The binder covers a surface of the leucine-responsive regulatory protein from Roseobacteraceae that consists of an exposed β-strand, the helix beside it and the adjoining loops. In the starting model, the first strand of this 84-residue minibinder pairs with the target strand, and its second helix lies against the target helix. Every structure here is a computed model, and each gain or loss in binding is a prediction that no measurement has confirmed.

Target sequence: MLDDTDRRILRYYQSDPDMSASILAEQAGVTATTLSRRLERMRDIGVLKGVRSVINWPALGYEVEVSLRVTLDKTQPRAFDEFIAAARQVAEVIEIQTFLGQVDVRLSVIARDMAHYQQLYRDQLLVLPHINDIEALMQVARVKGQESLPL

Starting binder sequence: SNIKSRKLYILVKGKNGEDILVGIIKKDGLVKLFIKVNGEIVLEMKVPKISDEDLEKVKKELKKYLEEDDFELVMELVEMFLNN

Predicted structure:
């Protein structure tokens, strides 16, 4: 589905999404018209979902980041919808992913410090509806982030 | 809320580059705690409640591998999870 030209475009685009279309086209070795059509096709087929900012939360004072994996009470027919609706109301939940299988939902949670996280966890996360199992994964030192796809 | 299990996993690098995993699982009225270093369990317990003596074993084991700042942070996480 992707050819070598498409992969070359994506390689430059993901490293500097603020690059002008004319500079991106030049670096990828294509015309601006070719660039525009290939990007549009990649969006249409779902390869390119969009562009978003990557935020450095520690620079904004958020020193704690936790991945929560949650399994819901599947005997409740509205468990998924009610859990998601409640989780969306928690400001510190910055990402919600859904799955089929053993883990139903993953939450990405940020907090200023450990005291803030402890209060958040007890008062806002553990009280979310329909939780059967909840697992927190905490990384003490930063590991390779989501910087680029292997292209 | 009727939560059946709560789990905490802490990933940290040791002072000599070890891959350290501290796991705490609260399920069925019991607390399981383990420490893995480079994939091998170096401490494991399963008790109704982690005693002060048990916690000292955890501290002793983690001090072998962790720099002081990481040790303090990991123990803070462990104690917070055990007390909630």
């Amino acid at each position: 589905m992707l050819d070598d030209t498409d992969r070359r475009i994506l390689r430059y685009y993901q490293s500097d999404p603020d690059m002008s279309a004319s500079i991106l086209a030049e670096q990828a070795g294509v015309t601006a018209t070719t660039l525009s059509r290939r990007l549009e096709r990649m969006r249409d087929i779902g390869v390119l979902k969009g562009v978003r900012s990557v935020i450095n939360w520690p620079a904004l004072g958020y020193e704690v980041e936790v991945s929560l994996r949650v399994t819901l009470d599947k005997t409740q027919p509205r468990a998924f919808d009610e859990f998601i609706a409640a989780a969306r109301q928690v400001a510190e939940v910055i990402e919600i992913q859904t799955f089929l299988g053993q883990v139903d939902v993953r939450l990405s949670v940020i907090a200023r410090d450990m005291a803030h996280y402890q209060q958040l966890y007890r008062d806002q996360l553990l009280v979310l509806p329909h939780i059967n199992d909840i697992e927190a994964l905490m990384q003490v030192a930063r590991v390779k982030g989501q910087e680029s796809l292997p292209l | 809320s009727n939560i059946k299990s709560r789990k905490l996993y802490i990933l940290v690098k040791g002072k000599n580059g070890e891959d350290i995993l501290v796991g705490i699982i609260k399920k069925d009225g019991l607390v399981k705690l383990f420490i893995k270093v480079n994939g091998e369990i170096v401490l494991e317990m399963k008790v109704p409640k982690i005693s002060d003596e048990d916690l000292e074993k955890v501290k002793k084991e983690l001090k072998k591998y962790l720099e002081e700042d990481d040790f303090e942070l990991v123990m803070e996480l462990v104690e917070m999870f055990l007390n909630n």

Each trial is compared with the parent sequence, meaning the best design up to that point. All substitutions are in the binder. Residues numbered above 84 belong to the target, and lower numbers belong to the binder unless stated otherwise.

Trial 1 combines K7D and L77S. K7 lies against E135 and forms backbone hydrogen bonds with I134 and A136, while L77 contacts M114 and M138. The pair is predicted to be very harmful, and no reliable bound model emerges. Aspartate may be repelled by E135, and serine may be too polar for the methionines.

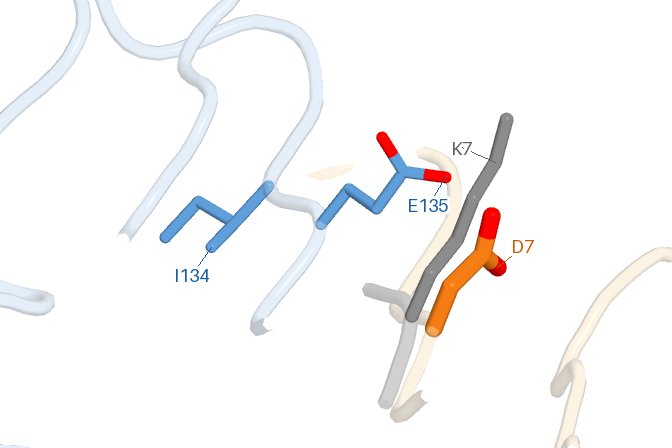
K7D near target I134 and E135, with the old side chain in gray, the new one in orange and the target residues in blue. Here and below, any dashes link polar atoms that lie close in one sampled model; the text counts only contacts that most of the models share.

Trial 2 makes I3Y and L11A. I3 rests on L126 and I131, and L11 lies across L137 and Q139. This variant underperforms in silico. Y3 keeps the same partners, but A11 retains only its backbone bonds to M138 and V140, suggesting that a methyl group is too short to cover the target strand.

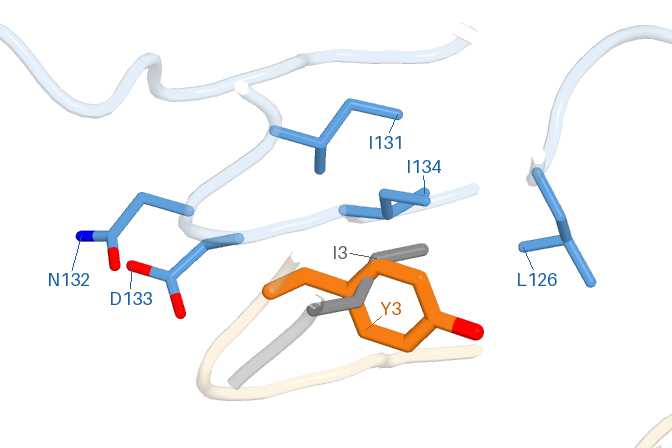
I3Y with target L126, I131 and N132.

Trial 3 introduces I3M, R6F and F81E. I3 occupies the L126/I131 patch, R6 hydrogen-bonds to Y121 and contacts L126 and I134, and F81 grazes Y121. The set is predicted to destabilize the complex severely, leaving the binder without a dependable placement. Phenylalanine cannot supply the hydrogen bond, and glutamate may disturb the binder's own hydrophobic packing, but the effects are not separable.

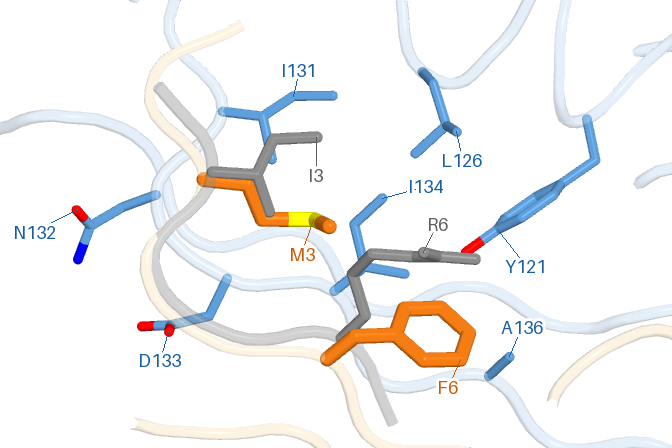
I3M and R6F with target Y121, L126, I131 and I134.

Trial 4 tests S1R, R6K and K7R, where S1 only brushes L126, R6 bonds to Y121 and K7 meets E135. The result is predicted to be harmful. R1 reaches H130 and R7 preserves the lysine's contacts, while K6 no longer bonds to Y121, a plausible source of the loss.

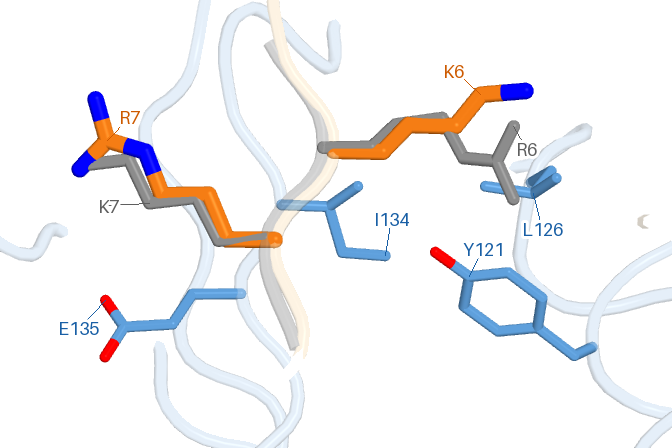
R6K and K7R with target Y121, L126, I134 and E135.

Trial 5 pairs R6Q with I10V. R6 sits among Y121, L126 and I134, and I10 lies at the fringe of M138 and V140. The variant outperforms its parent in silico, and both substitutions are carried forward. The contacts are essentially unchanged and do not explain the gain. Glutamine may suit this largely hydrophobic site by keeping the Y121 bond without a charge.

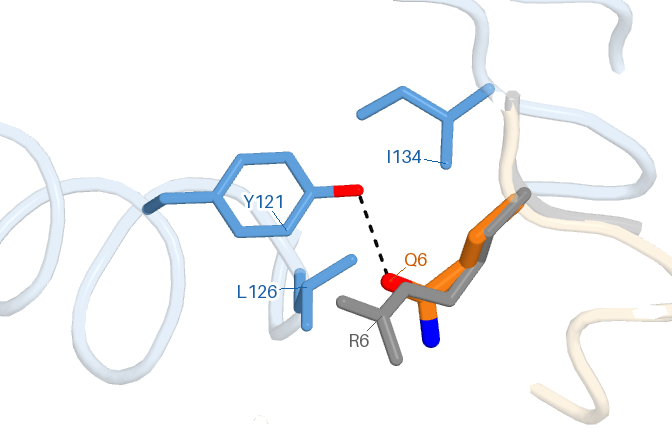
R6Q with target Y121, L126 and I134.

Trial 6 applies Q6N and E76P to the new parent sequence, in which Q6 contacts Y121, L126 and I134, and E76 contacts M114. These changes are predicted to destabilize the complex. The shorter N6 still bonds to Y121 but no longer reaches L126. P76 gains a backbone bond to Q118, yet both it and M80 lose M114, perhaps because proline distorts the helix.

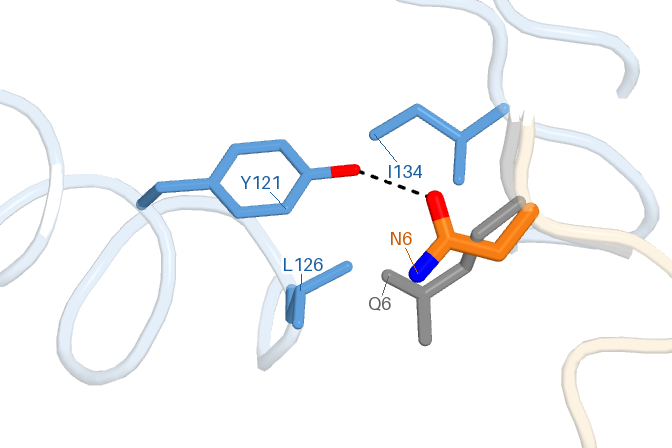
Q6N with target Y121, L126 and I134.

Trial 7 comprises Q6M, V10M and E76W, replacing the hydrogen-bond partner of Y121, a marginal neighbor of M138 and V140, and a contact of M114. The design underperforms in silico. M10 now engages M138 and V140, and W76 adds A115, but M6 touches Y121 without bonding to it and M80 loses M114. The added hydrophobic contact apparently does not compensate.

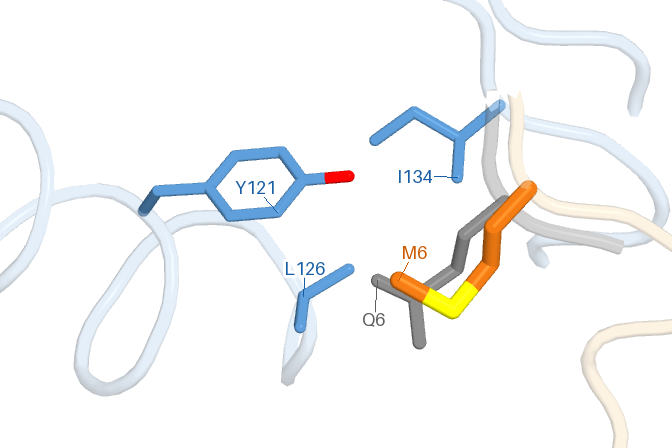
Q6M with target Y121, L126 and I134.

Trial 8 makes K4V and V12W. K4 contacts N132 and pairs with its backbone, and V12 rests on V140. The combination is predicted to be strongly harmful. V4 preserves the N132 interactions, whereas W12 shifts to M138, L11 loses Q139 and L73 loses V140. The indole is probably too large for this end of the strand.

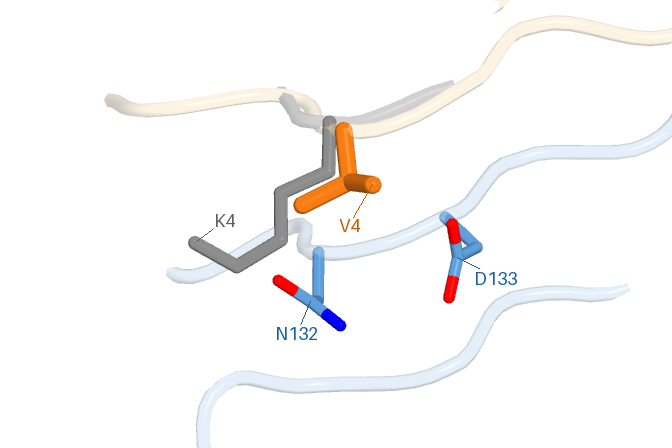
K4V with target N132 and D133.

Trial 9 introduces L8Y, Y9S and M80Y. L8 contacts A136, Y9 covers E135 and pairs with the A136 and M138 backbone, and M80 meets M114 and Q118. A large destabilization is predicted, with no credible binding mode. The new tyrosines may crowd the interface, while serine offers less surface and favors a strand less.

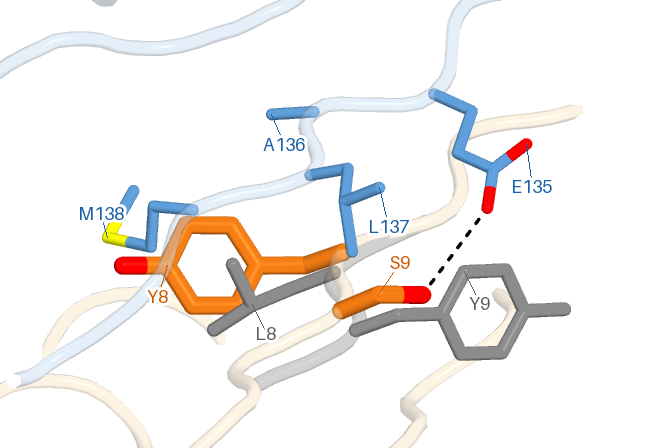
L8Y and Y9S with target E135, A136, L137 and M138.

Trial 10 combines L11K, L73W and L77A. L11 spans L137 and Q139, L73 contacts M114 and V140, and L77 contacts M114 and M138. The set is predicted to stabilize the complex greatly, and all three substitutions enter the parent sequence. K11 keeps the leucine's contacts, presumably through its long aliphatic segment. A77 withdraws from M138, which now meets W73, L8 and V10. Alanine may make room for tryptophan and allow closer packing around M138, although no substitution is tested alone.

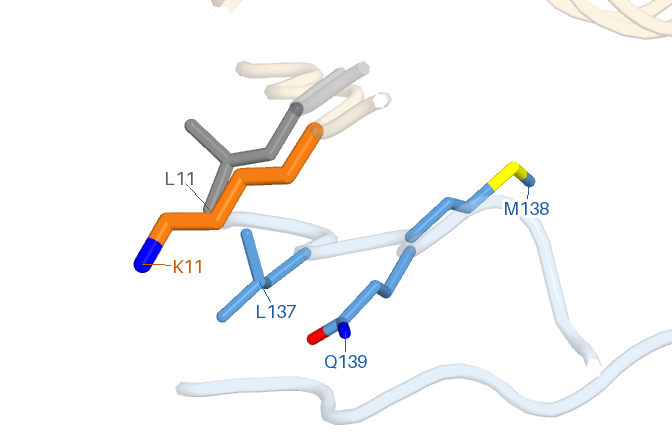
L11K with target L137, M138 and Q139.

Trial 11 tests S51T, K64E and E76Q. Of the original residues, only E76 consistently touches the target, at M114. The changes are predicted to be harmless but bring no gain, so they are not retained. Q76 keeps M114, suggesting that this contact needs no charge.

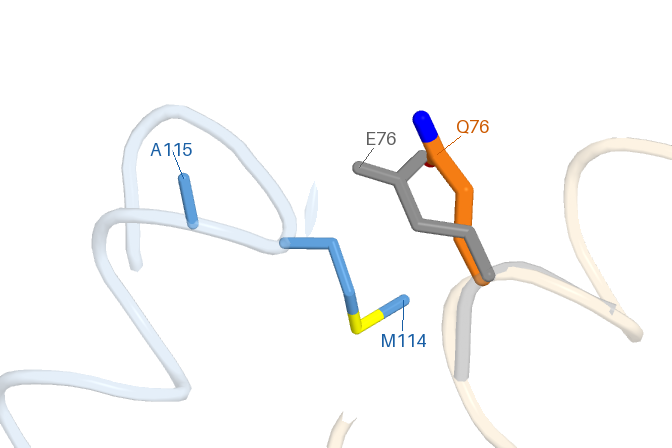
E76Q with target M114 and A115.

Trial 12 groups Y9F, K57E and E76Q. Y9 lies over E135, K57 is off the interface and E76 adjoins M114. In silico, the variant performs about as well as its parent, which stays in place. F9 and Q76 reproduce the old contacts, so the tyrosine hydroxyl appears dispensable.

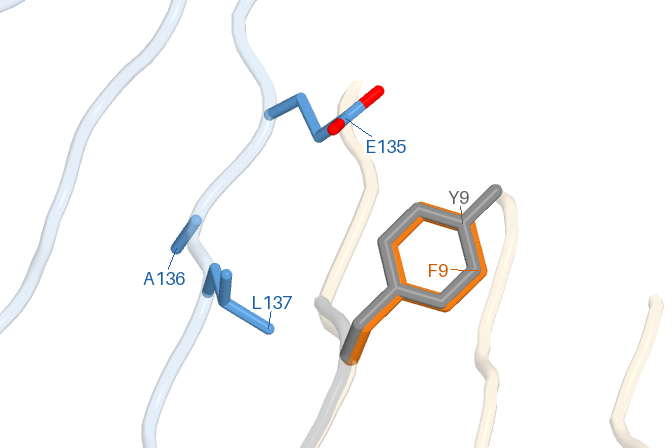
Y9F with target E135, A136 and L137.

Trial 13 makes S1G, Y9R and F81L. S1 has no stable partner, Y9 covers E135 and F81 is just within reach of Y121. This set is predicted to be harmful. R9 forms a salt bridge with E135 but also approaches the target's R69, and that repulsion may cancel the benefit. L81 settles against Y121, while M80 moves from M114 and A115 toward Y117 and Y121.

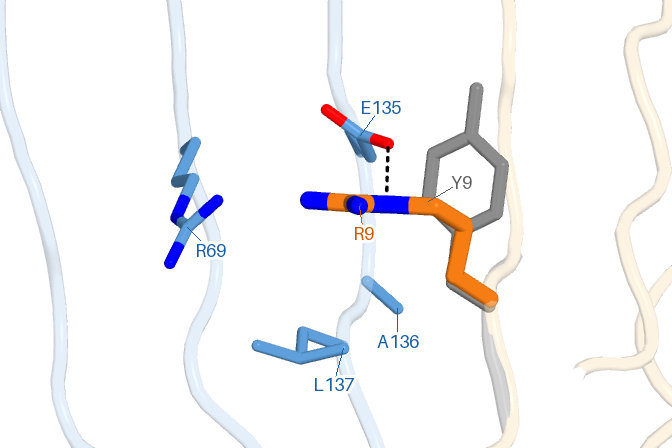
Y9R with target R69, E135 and L137.

Trial 14 introduces I3Q, K7I and Y9F. I3 contacts L126 and I131, while K7 and Y9 both touch E135. The variant underperforms by a wide margin in silico. I7 and F9 maintain the strand pairing, and F9 adds L137, but Q3 detaches and K4 trades N132 for L126 and I131. A polar residue at position 3 probably fails to anchor this loop, and removing the positive charge near E135 may contribute.

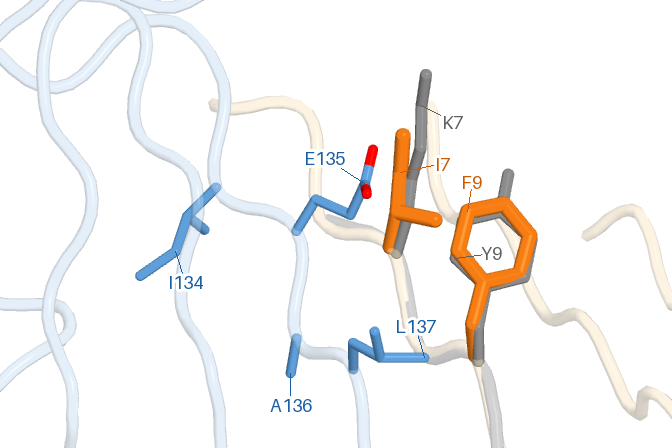
K7I and Y9F with target I134, E135, A136 and L137.

Trial 15 pairs K11S with A77Y. K11 covers L137 and Q139 and bonds to the M138 and V140 backbone, and A77 touches M114. The prediction is a sharp destabilization. S11 loses these interactions and only skims V140. Y77 reaches M138, but L8 loses that residue, and V12 and W73 lose V140. Tyrosine may wedge the surfaces apart just where the shortened side chain at position 11 loosens the strand.

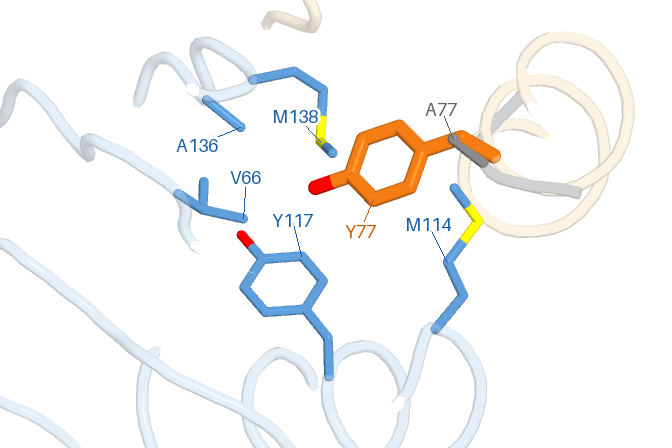
A77Y with target M114, Y117 and M138.

Trial 16 combines Y9F, at the E135 contact, with N16K, in a loop that has no lasting target contact. The pair is predicted to be neutral and is not adopted. F9 behaves like tyrosine and K16 stays free. N84 loses its hydrogen bond to Q118, which therefore seems to matter little.

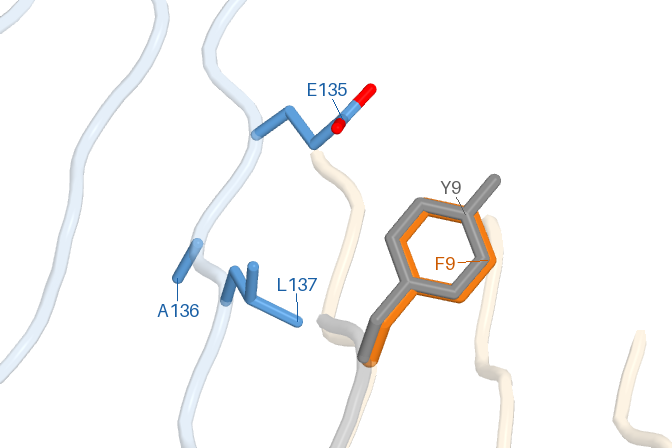
Y9F beside target E135 and L137.

Trial 17 tests I3L, V12Y and D70E. I3 contacts L126 and I131, V12 contacts V140, and D70 forms a salt bridge with R142. These substitutions are predicted to be highly harmful. L3 keeps only I131, Y12 and E70 disengage, and K11 loses its backbone bond to V140. As with tryptophan, a large ring at position 12 may dislodge the strand end, though the lost salt bridge and L126 contact could also count.

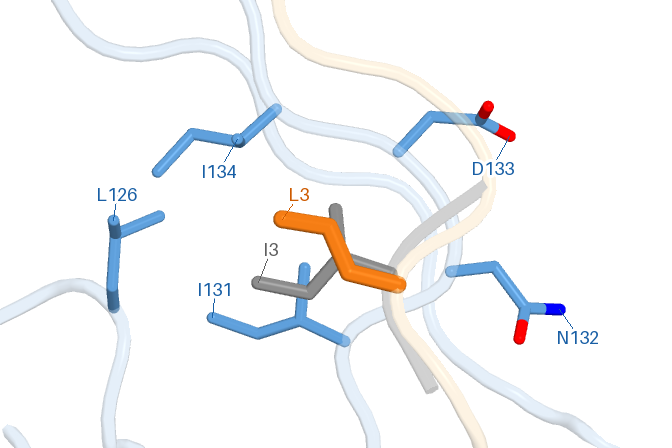
I3L with target L126 and I131.

Trial 18 makes only Y9F and E76Q, at the residues touching E135 and M114. Predicted binding is essentially unchanged, as is the parent sequence. Both contacts persist, consistent with their relying on side-chain shape more than on the hydroxyl or the charge.

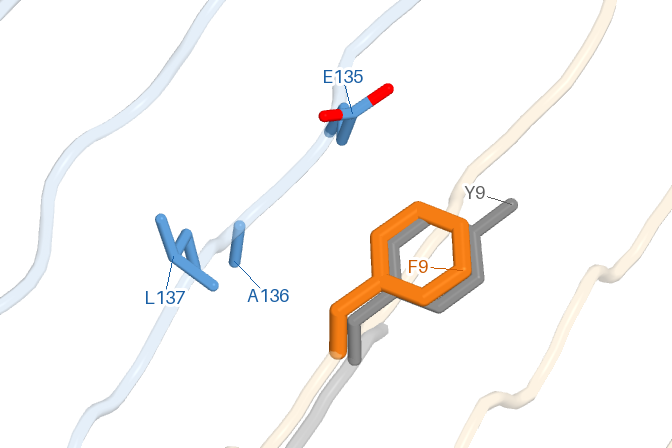
Y9F along target E135, A136 and L137.

Trial 19 joins Y9F, over E135, with V12A, against V140. The pair is predicted to be harmless, without an advantage that would carry it forward. F9 keeps its contacts, and M80 exchanges A115 and its backbone bond to Q118 for Y117. A12 still touches V140, suggesting that a small side chain is enough there.

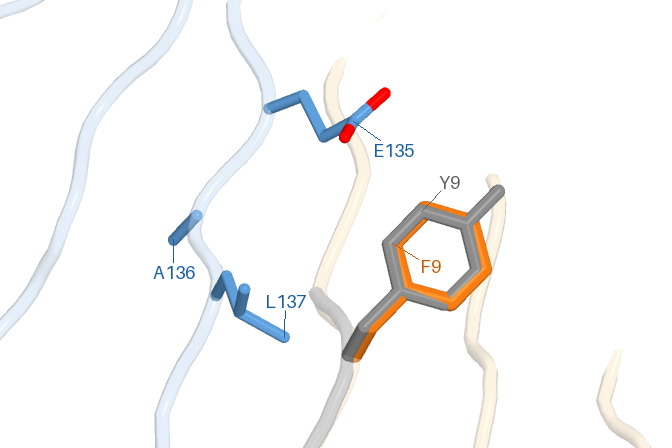
Y9F next to target E135, A136 and L137.

The best design overall comes from trial 10 and carries R6Q, I10V, L11K, L73W and L77A. It far outperforms the starting design in silico, and its interface is modelled with confidence.

Final binder sequence: SNIKSQKLYVKVKGKNGEDILVGIIKKDGLVKLFIKVNGEIVLEMKVPKISDEDLEKVKKELKKYLEEDDFEWVMEAVEMFLNN

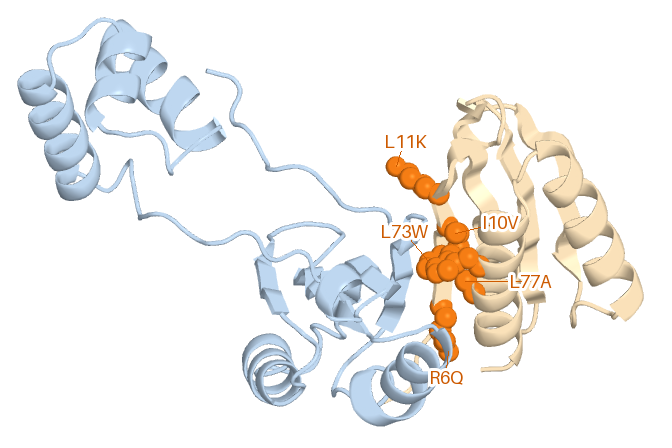
The final complex, with the target in pale blue, the binder in pale orange and the side chains that differ from the start as orange spheres.

The predictions favor a binder whose residues 4 to 11 pair with the target backbone from N132 to V140. Along this stretch, the preferred side chains are isoleucine at position 3 for L126 and I131, glutamine at 6 to reach both Y121 and L126, lysine at 7 beside E135, tyrosine or phenylalanine at 9, a long side chain at 11 and a small one at 12. The hydrophobic patch of M114, M138 and V140 is best covered by W73 together with A77, supported by L8, V10 and M80, with D70 pairing with R142 at its edge. Position 76 accepts glutamate or glutamine.

Because substitutions are tested in groups, the features to avoid are inferred. The predictions disfavor a polar residue at position 3, loss of the Y121 hydrogen bond at 6, an acid at 7, arginine at 9 near the target's R69, short side chains at 11, large aromatics at 8, 12 or 77, and proline in the contacting helix.